# A minibinder against a bacterial S23 ribosomal protein

Our target is a bacterial S23 ribosomal protein, possibly just one domain of it: MDLATECYRATSGFPASETYGLTSQIRRSASSIPANIAEGHGRKLTGPFVQFLRIAQGSLKELETHLMLASRLSFLEENRLQDLLQAAEEIGKMIRSMIRRLQEKSA

Our starting design is a minibinder of 71 residues: DEDLTDEQLLYKLIFFAEILALFFNNLDDSPEAMKKFKKIMKKFDENPELVDKIKNMSDEERVEFLEKLVA

In silico complex, binder last:
């Protein structure tokens, strides 16, 4: 039995758990974006597809919010934050373009 | 983006969102990884036909293709 290892894990958890919790939220938000786009596309109807694209937009905003919080807490360097926000913005532009095209076809 | 068909835009969007998700889930936070991601985005903007190429690739084929693309 490795009792010393168990004691170490118990006493080292608090700062790591806050970092780990935010990291988990970032990973979930990022993974939700492609999952919702694929789910909406699989429905094969424009109305439901637009709804899932809007859910993906919400996940993208959630990701951006968590990234900014991580930077404010000094878990993420500012230059890294800007790179990640720029990547998120490019994905956001594509989602908006897709919604626009789908709505124009419905008009 | 405006030159893309609806299908090309859809697959580009899904592909880039999946790459971004993989980046965060693998915790690859090196500056080189983000620069490679930006190069991939730029290449697909300049060459919309690349979306059609990756559509039918396996995950292993996609990794090899992307490594060559940014080399």
């Amino acid at each position: 039995m490795d009792l010393a290892t168990e004691c170490y894990r118990a006493t080292s958890g608090f700062p790591a758990s806050e970092t780990y919790g935010l990291t988990s939220q970032i990973r979930r938000s990022a993974s939700s974006i492609p999952a919702n786009i694929a789910e909406g596309h699989g429905r094969k109807l424009t109305g439901p597809f637009v709804q899932f694209l809007r859910i993906a937009q919400g996940s993208l905003k959630e990701l951006e919010t968590h990234l900014m919080l991580a930077s404010r807490l000094s878990f993420l360097e500012e230059n890294r934050l800007q790179d990640l926000l720029q990547a998120a913005e490019e994905i956001g532009k594509m989602i908006r373009s897709m919604i626009r095209r789908l709505q124009e076809k419905s008009a | 983006d405006e030159d893309l068909t609806d299908e090309q835009l859809l697959y580009k969007l899904i592909f880039f969102a999946e790459i971004l998700a993989l980046f965060f889930n693998n915790l690859d936070d090196s500056p080189e990884a983000m620069k490679k991601f930006k190069k991939i985005m730029k290449k697909f903007d300049e060459n919309p036909e690349l979306v059609d190429k990756i559509k039918n690739m396996s995950d292993e084929e996609r990794v090899e293709f992307l490594e060559k693309l940014v080399a």

The site is largely helical. The target offers a hydrophobic surface that includes Ala30, Pro34, Ile37, Leu84, Ile91 and Met94, bordered by charged residues such as Arg27, Asp83 and Arg101. The binder lays helix 1 along this surface, with helix 2 alongside.

All structures and binding effects here are model predictions, and experiments might show something different. Each mutant is compared with the working design, meaning the best so far, and every replacement is in the binder.

## The charged rim and the face of helix 1

We begin with Asp6Asn + Lys12Thr, and there is reason to expect that this pair makes binding weaker. In the starting design, Asp6 forms salt bridges with the target's Arg101 and Lys105, while Lys12 lies against its Met94. The mutant cannot be placed reliably on the target. Losing the negative charge could matter, as could shortening the lysine, but we cannot separate the two.

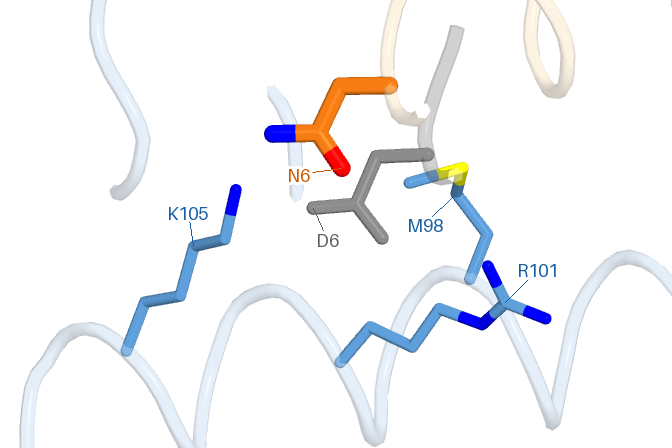
Asp6Asn laid onto the earlier pose near Met98, Arg101 and Lys105, with the old side chain gray, the new one orange and target residues blue. Here and below, any dashes link polar atoms that lie close in one sampled model; the text counts only contacts that most of the models share.

Predicted binding after Glu2Asp is about the same. Glu2, in the opening loop, makes a salt bridge with the target's Arg100, whereas the shorter aspartate only grazes Arg101. That bridge seems dispensable, and we keep the starting design.

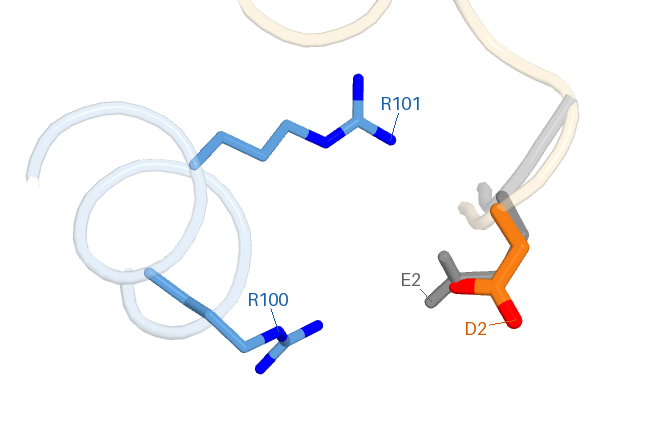
Glu2Asp beside the target's Arg100 and Arg101.

For Ala17Gln + Ala21Glu, the predicted affinity is compromised. These alanines in helix 1 sit against the target's Pro34 and Ala30, respectively. With long polar side chains in their place, no convincing complex emerges. Perhaps the helices approach too closely here to admit them, though either replacement could be responsible.

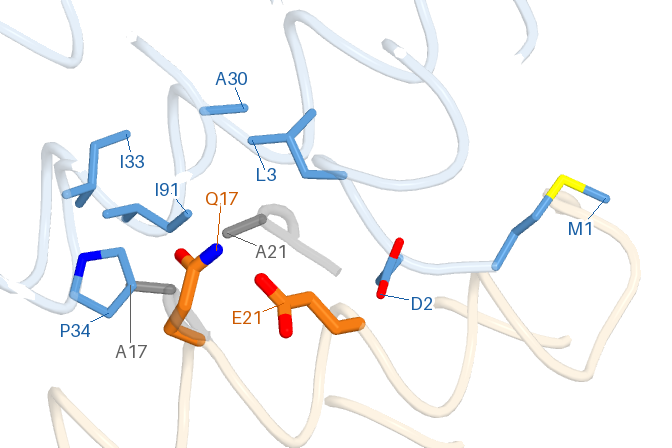
Ala17Gln + Ala21Glu, with target residues including Ala30, Ile33, Pro34 and Ile91.

We can expect Asn25Gln to leave binding roughly where it was. Asn25 rests against the target's Arg27 and hydrogen-bonds to its Ser31. Glutamine merely brushes Arg27, and the distant salt bridge from binder Glu2 also disappears. The hydrogen bond apparently contributes little, and the working design is unchanged.

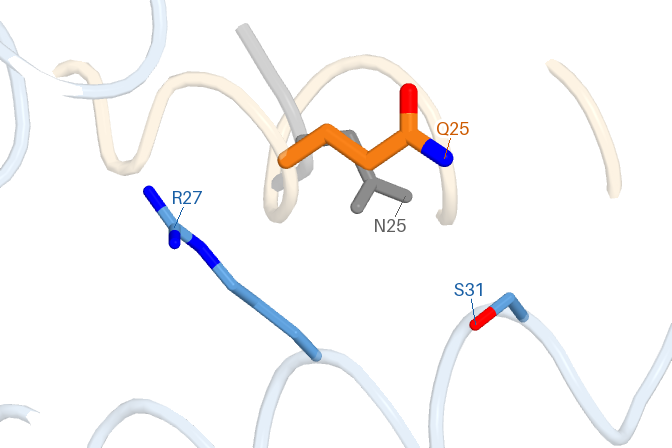
Asn25Gln next to the target's Arg27 and Ser31.

Modelled binding after Ala21Ile is weaker. The alanine's methyl group fits against the target's Ala30, but with isoleucine the binder finds no dependable placement. A charged side chain and a hydrophobic one have now both appeared here in poorer mutants, so I would infer that size is the difficulty.

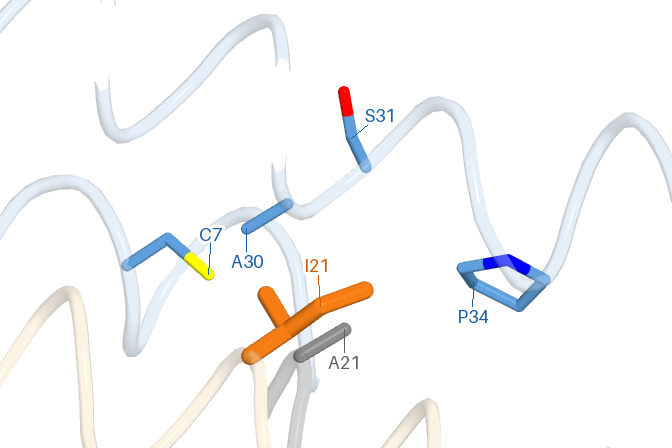
Ala21Ile with the target's Cys7, Ala30, Ser31 and Pro34.

## The loop after helix 1 and the His41 patch

With Leu27Asp, the computed affinity is improved. The leucine, in the loop after helix 1, hardly reaches the target's Arg27, and aspartate makes only glancing contact with that arginine and the target's Phe14. Elsewhere, binder Asp29 gains a salt bridge to target Arg80, while Glu2 loses its bridge to Arg100. An acidic loop may suit the nearby arginines, although the new residue's own contacts explain little. This becomes our working design.

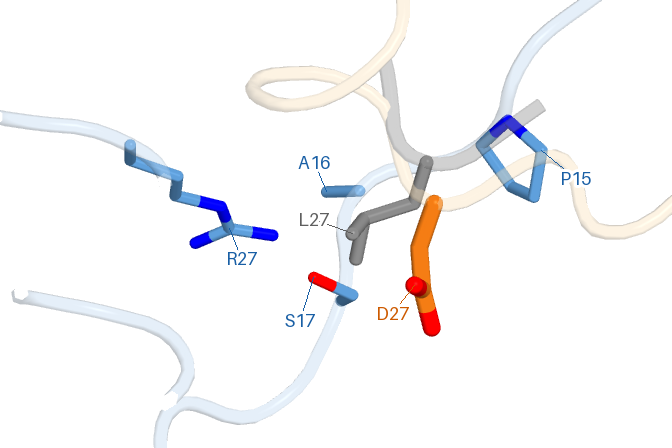
Leu27Asp, with the old binder laid onto the new pose, near the target's Pro15, Ala16, Ser17 and Arg27.

There is reason to expect that Leu10Tyr makes binding stronger. In the working design, Leu10, early in helix 1, packs against the target's His41. Tyrosine reaches Ile37 and Phe49 as well, and its broad ring plausibly covers this partly aromatic patch better. The binder also shifts, so that its Ile14 meets the target's Pro34 and Ala38, and its Asp27 forms a salt bridge with target Arg27. We carry the tyrosine forward.

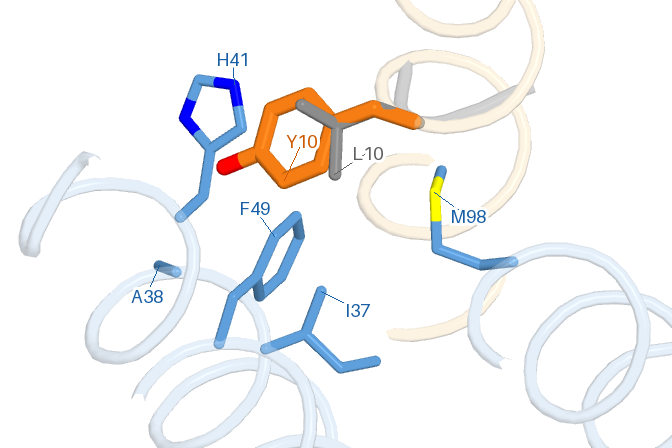
Leu10Tyr among the target's Ile37, Ala38, His41, Phe49 and Met98.

## The hydrophobic centre and its neighbours

Binding after Leu4Lys + Leu20Phe is predicted to be weaker. The backbone of Leu4 hydrogen-bonds to the target's Arg101, while the lysine makes no lasting contact. Leu20 touches the target's Ile91, and phenylalanine extends to Leu63, Ala87 and Ala88 too.

New polar contacts form elsewhere, but binder Asp1 and Leu9 lose touch with Arg101, and binder Phe23 leaves the target's Leu84. The ring may be wedging the helix out of position, or the lysine may be unwelcome near an arginine. We keep neither.

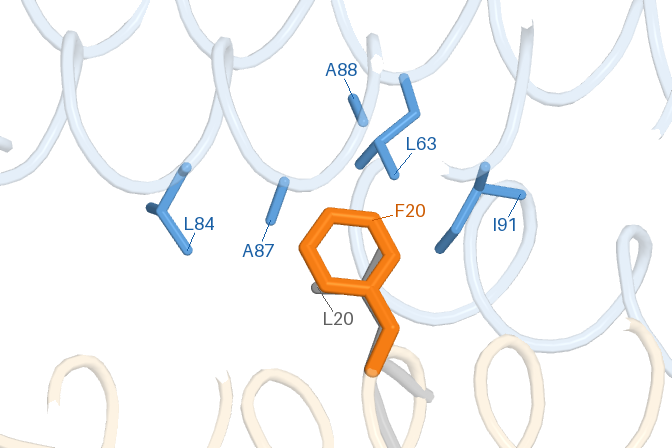
Leu20Phe with the target's Leu63, Leu84, Ala87, Ala88 and Ile91.

For Leu13Arg + Met34Leu, the predicted affinity is severely compromised. Leu13 nestles among the target's Ile37, Met94 and Ile95, and Met34, in helix 2, lies on its Asp83 and Leu84. The mutant yields no trustworthy complex. Burying a charge at position 13 is the likelier problem on chemical grounds, but that replacement is never tested alone.

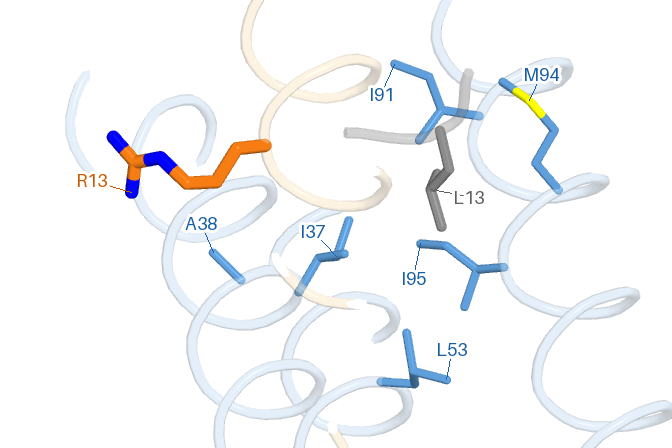
Leu13Arg laid onto the earlier pose, with target residues including Ile37, Ile91, Met94 and Ile95.

We have reason to expect stronger binding from Phe24Leu + Asn25Gln. At the end of helix 1, Phe24 contacts the target's Ile26, Ala30, Leu63, Leu67 and Leu84, and makes a backbone hydrogen bond to its Arg27. Leucine retains just Ile26, Leu63 and Leu84. Gln25 gives up the asparagine's hydrogen bond to Ser31, but lies against Arg27 and makes a backbone hydrogen bond to it.

Asn25Gln alone made little difference earlier, which hints that leucine fits this pocket more comfortably. That was a different working design, though, and the two may cooperate. Both are carried forward.

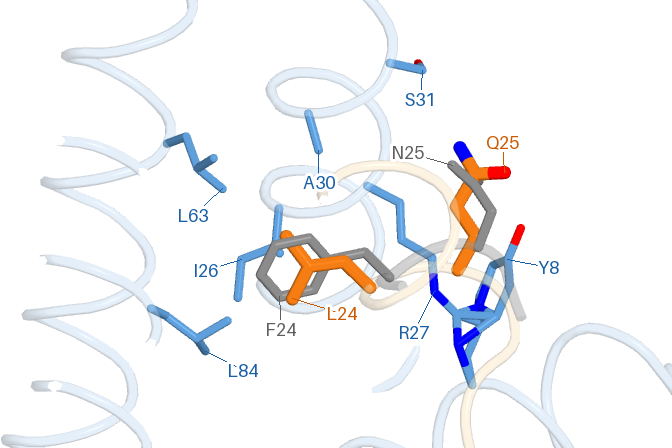
Phe24Leu + Asn25Gln, with target residues including Ile26, Arg27, Ser31, Leu63 and Leu84.

Computed binding after Leu9Tyr + Phe16Tyr + Asp27Glu + Met34His is much weaker. Leu9 sits among the target's Met94, Ser97, Met98 and Arg101, Phe16 covers its Ile91 and Met94, and Met34 meets its Asp83 and Leu84. Binder Asp27 by now has no persistent partner. The mutant has no reliable placement, so we cannot inspect its contacts. Added bulk or polarity at the hydrophobic positions is a reasonable suspicion, but no single replacement can be blamed.

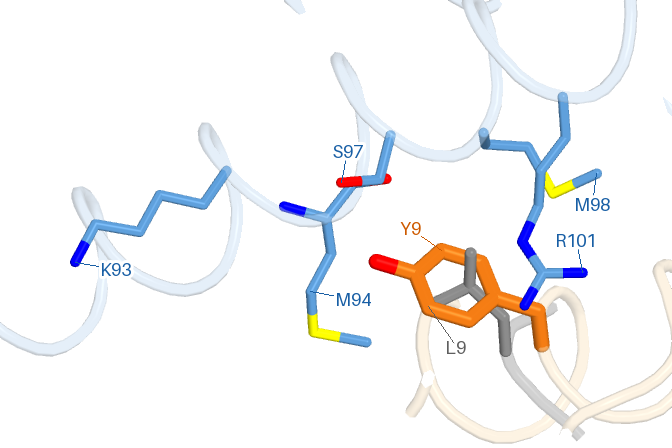
Leu9Tyr with the target's Lys93, Met94, Ser97, Met98 and Arg101.

With Leu20Val, the modelled affinity is compromised. Both side chains touch the target's Ile91, so the contacts alone do not explain it. Valine is shorter and less favourable in a helix, and either property could matter. Leucine stays, having fared better than both a smaller residue and, in a double mutant, a larger one.

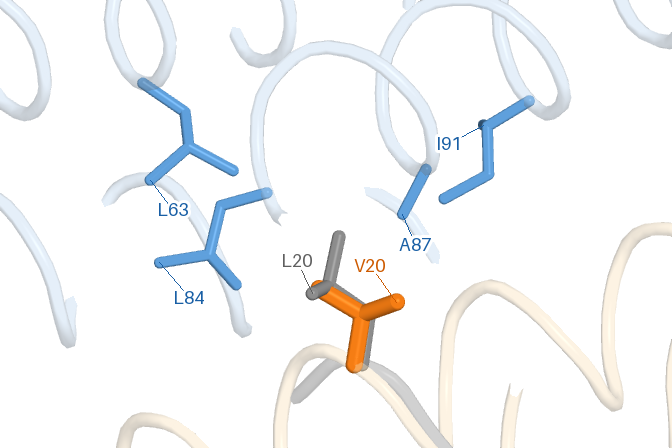
Leu20Val near the target's Leu63, Leu84, Ala87 and Ile91.

There is reason to expect that Ile14Leu + Phe16Met + Ala17Ser + Lys38Arg makes binding much stronger. Ile14 touches the target's Pro34, Ile37 and Ala38, whereas leucine keeps only Pro34. Methionine at 16 retains the phenylalanine's contact with Met94 but releases Ile91. Serine at 17, still small, adds the target's Ile33 and Ile91 to the alanine's contact with Pro34.

In helix 2, Arg38 preserves the lysine's packing and salt bridge with target Asp83, while binder Met41 loses contact with target Ala87. Helix 1 may be seating more comfortably, but the contacts do not account for so large a gain, and the credit belongs to the group. All four enter the working design.

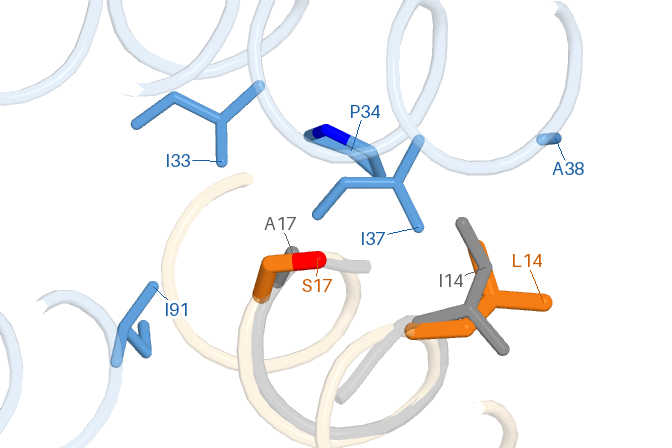
Ala17Ser and Ile14Leu against the target's Ile33, Pro34, Ile37, Ala38 and Ile91.

Predicted binding after Leu24Met + Met34Ile is weaker. Methionine at 24 keeps the target's Ile26 and Leu84 but exchanges Leu63 for Ala30. Isoleucine at 34 keeps Asp83 and Leu84 but no longer reaches Arg80. Binder Phe23 also slips off Leu84. Looser packing in this corner may outweigh a new hydrogen bond from binder Arg38 to target Gln86, and the pair is set aside.

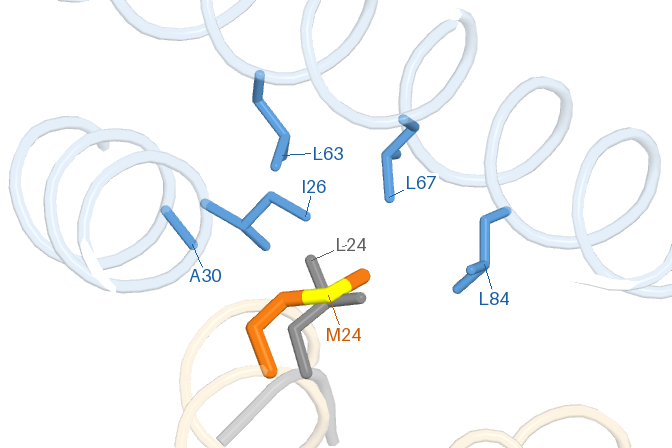
Leu24Met among the target's Ile26, Ala30, Leu63, Leu67 and Leu84.

## The binder's amino-terminal end

For Tyr10Arg + Glu60Met, the expected affinity is compromised. Arginine still lies against the target's His41 and Phe49, and even hydrogen-bonds to His41, but it loses the tyrosine's contact with Ile37. Smaller rearrangements follow, including binder Phe23 leaving target Leu84. Position 60, in helix 4, stays clear of the target with either residue. I suspect the loss of the ring, although an indirect effect of Met60 remains possible. We keep the working design.

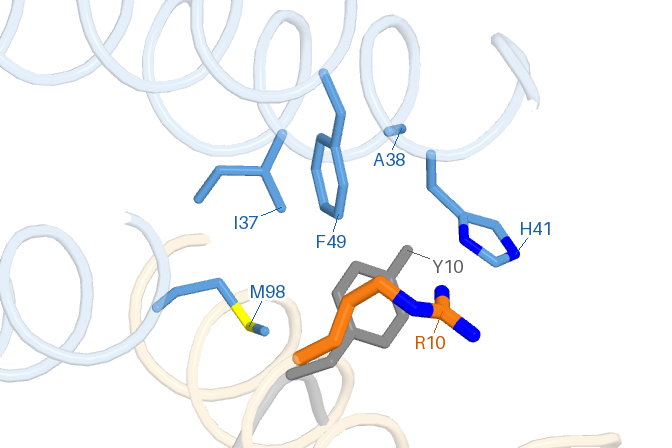
Tyr10Arg with the target's Ile37, Ala38, His41, Phe49 and Met98.

We can expect Glu2Asp, tried on the present working design, to make binding neither stronger nor weaker. This time glutamate only skims the target's Arg101, and it is aspartate that bridges to Arg100. The bridge has now come and gone with little predicted effect, so Glu2 stays.

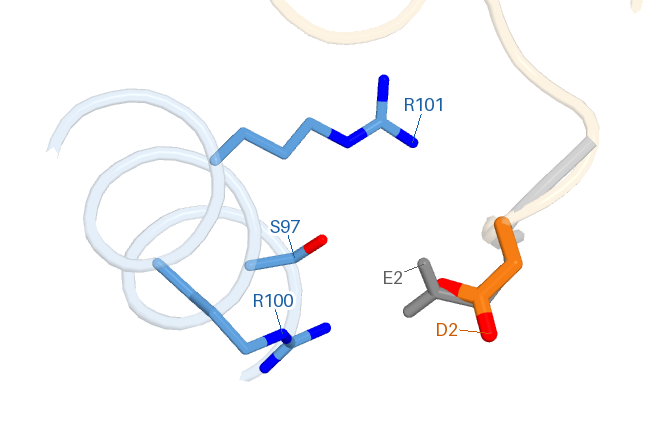
Glu2Asp near the target's Ser97, Arg100 and Arg101.

## What this target wants from a binder

The best design overall carries Leu10Tyr + Ile14Leu + Phe16Met + Ala17Ser + Phe24Leu + Asn25Gln + Leu27Asp + Lys38Arg. It is predicted to bind far better than the start, with a confidently modelled interface.

Here is its sequence: DEDLTDEQLYYKLLFMSEILALFLQNDDDSPEAMKKFRKIMKKFDENPELVDKIKNMSDEERVEFLEKLVA

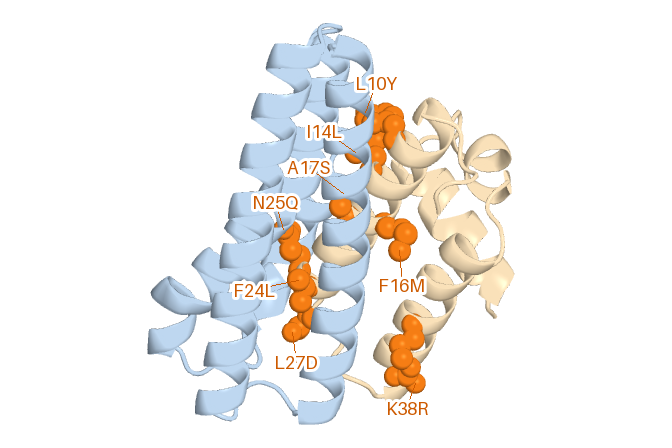
The final complex, with the target pale blue, the binder pale orange and side chains that differ from the start shown as orange spheres.

The predictions favor a well-fitted, mostly hydrophobic face on helix 1. Leucines at binder positions 9 and 13, with methionine at 16, surround the target's Met94. Leucine at 20 meets its Ile91, and leucine at 24 sits by its Ile26, Leu63 and Leu84. An aromatic ring at 10 suits the target's Ile37, His41 and Phe49. Small residues, serine at 17 and alanine at 21, face its Pro34 and Ala30.

Around that face, the favored design has aspartate at 6 for the target's Arg101 and Lys105, aspartate in the loop at 27, and methionine at 34 and arginine at 38 by the target's Asp83. Either acidic residue serves at position 2.

The predictions argue most directly against bulk at 21 and valine at 20. From combined replacements, they also caution against positive charge at 10 or 13, removing the charge at 6, and replacing Met34. Above all, they favor side chains that fit, since extra contacts do not reliably bring stronger predicted binding.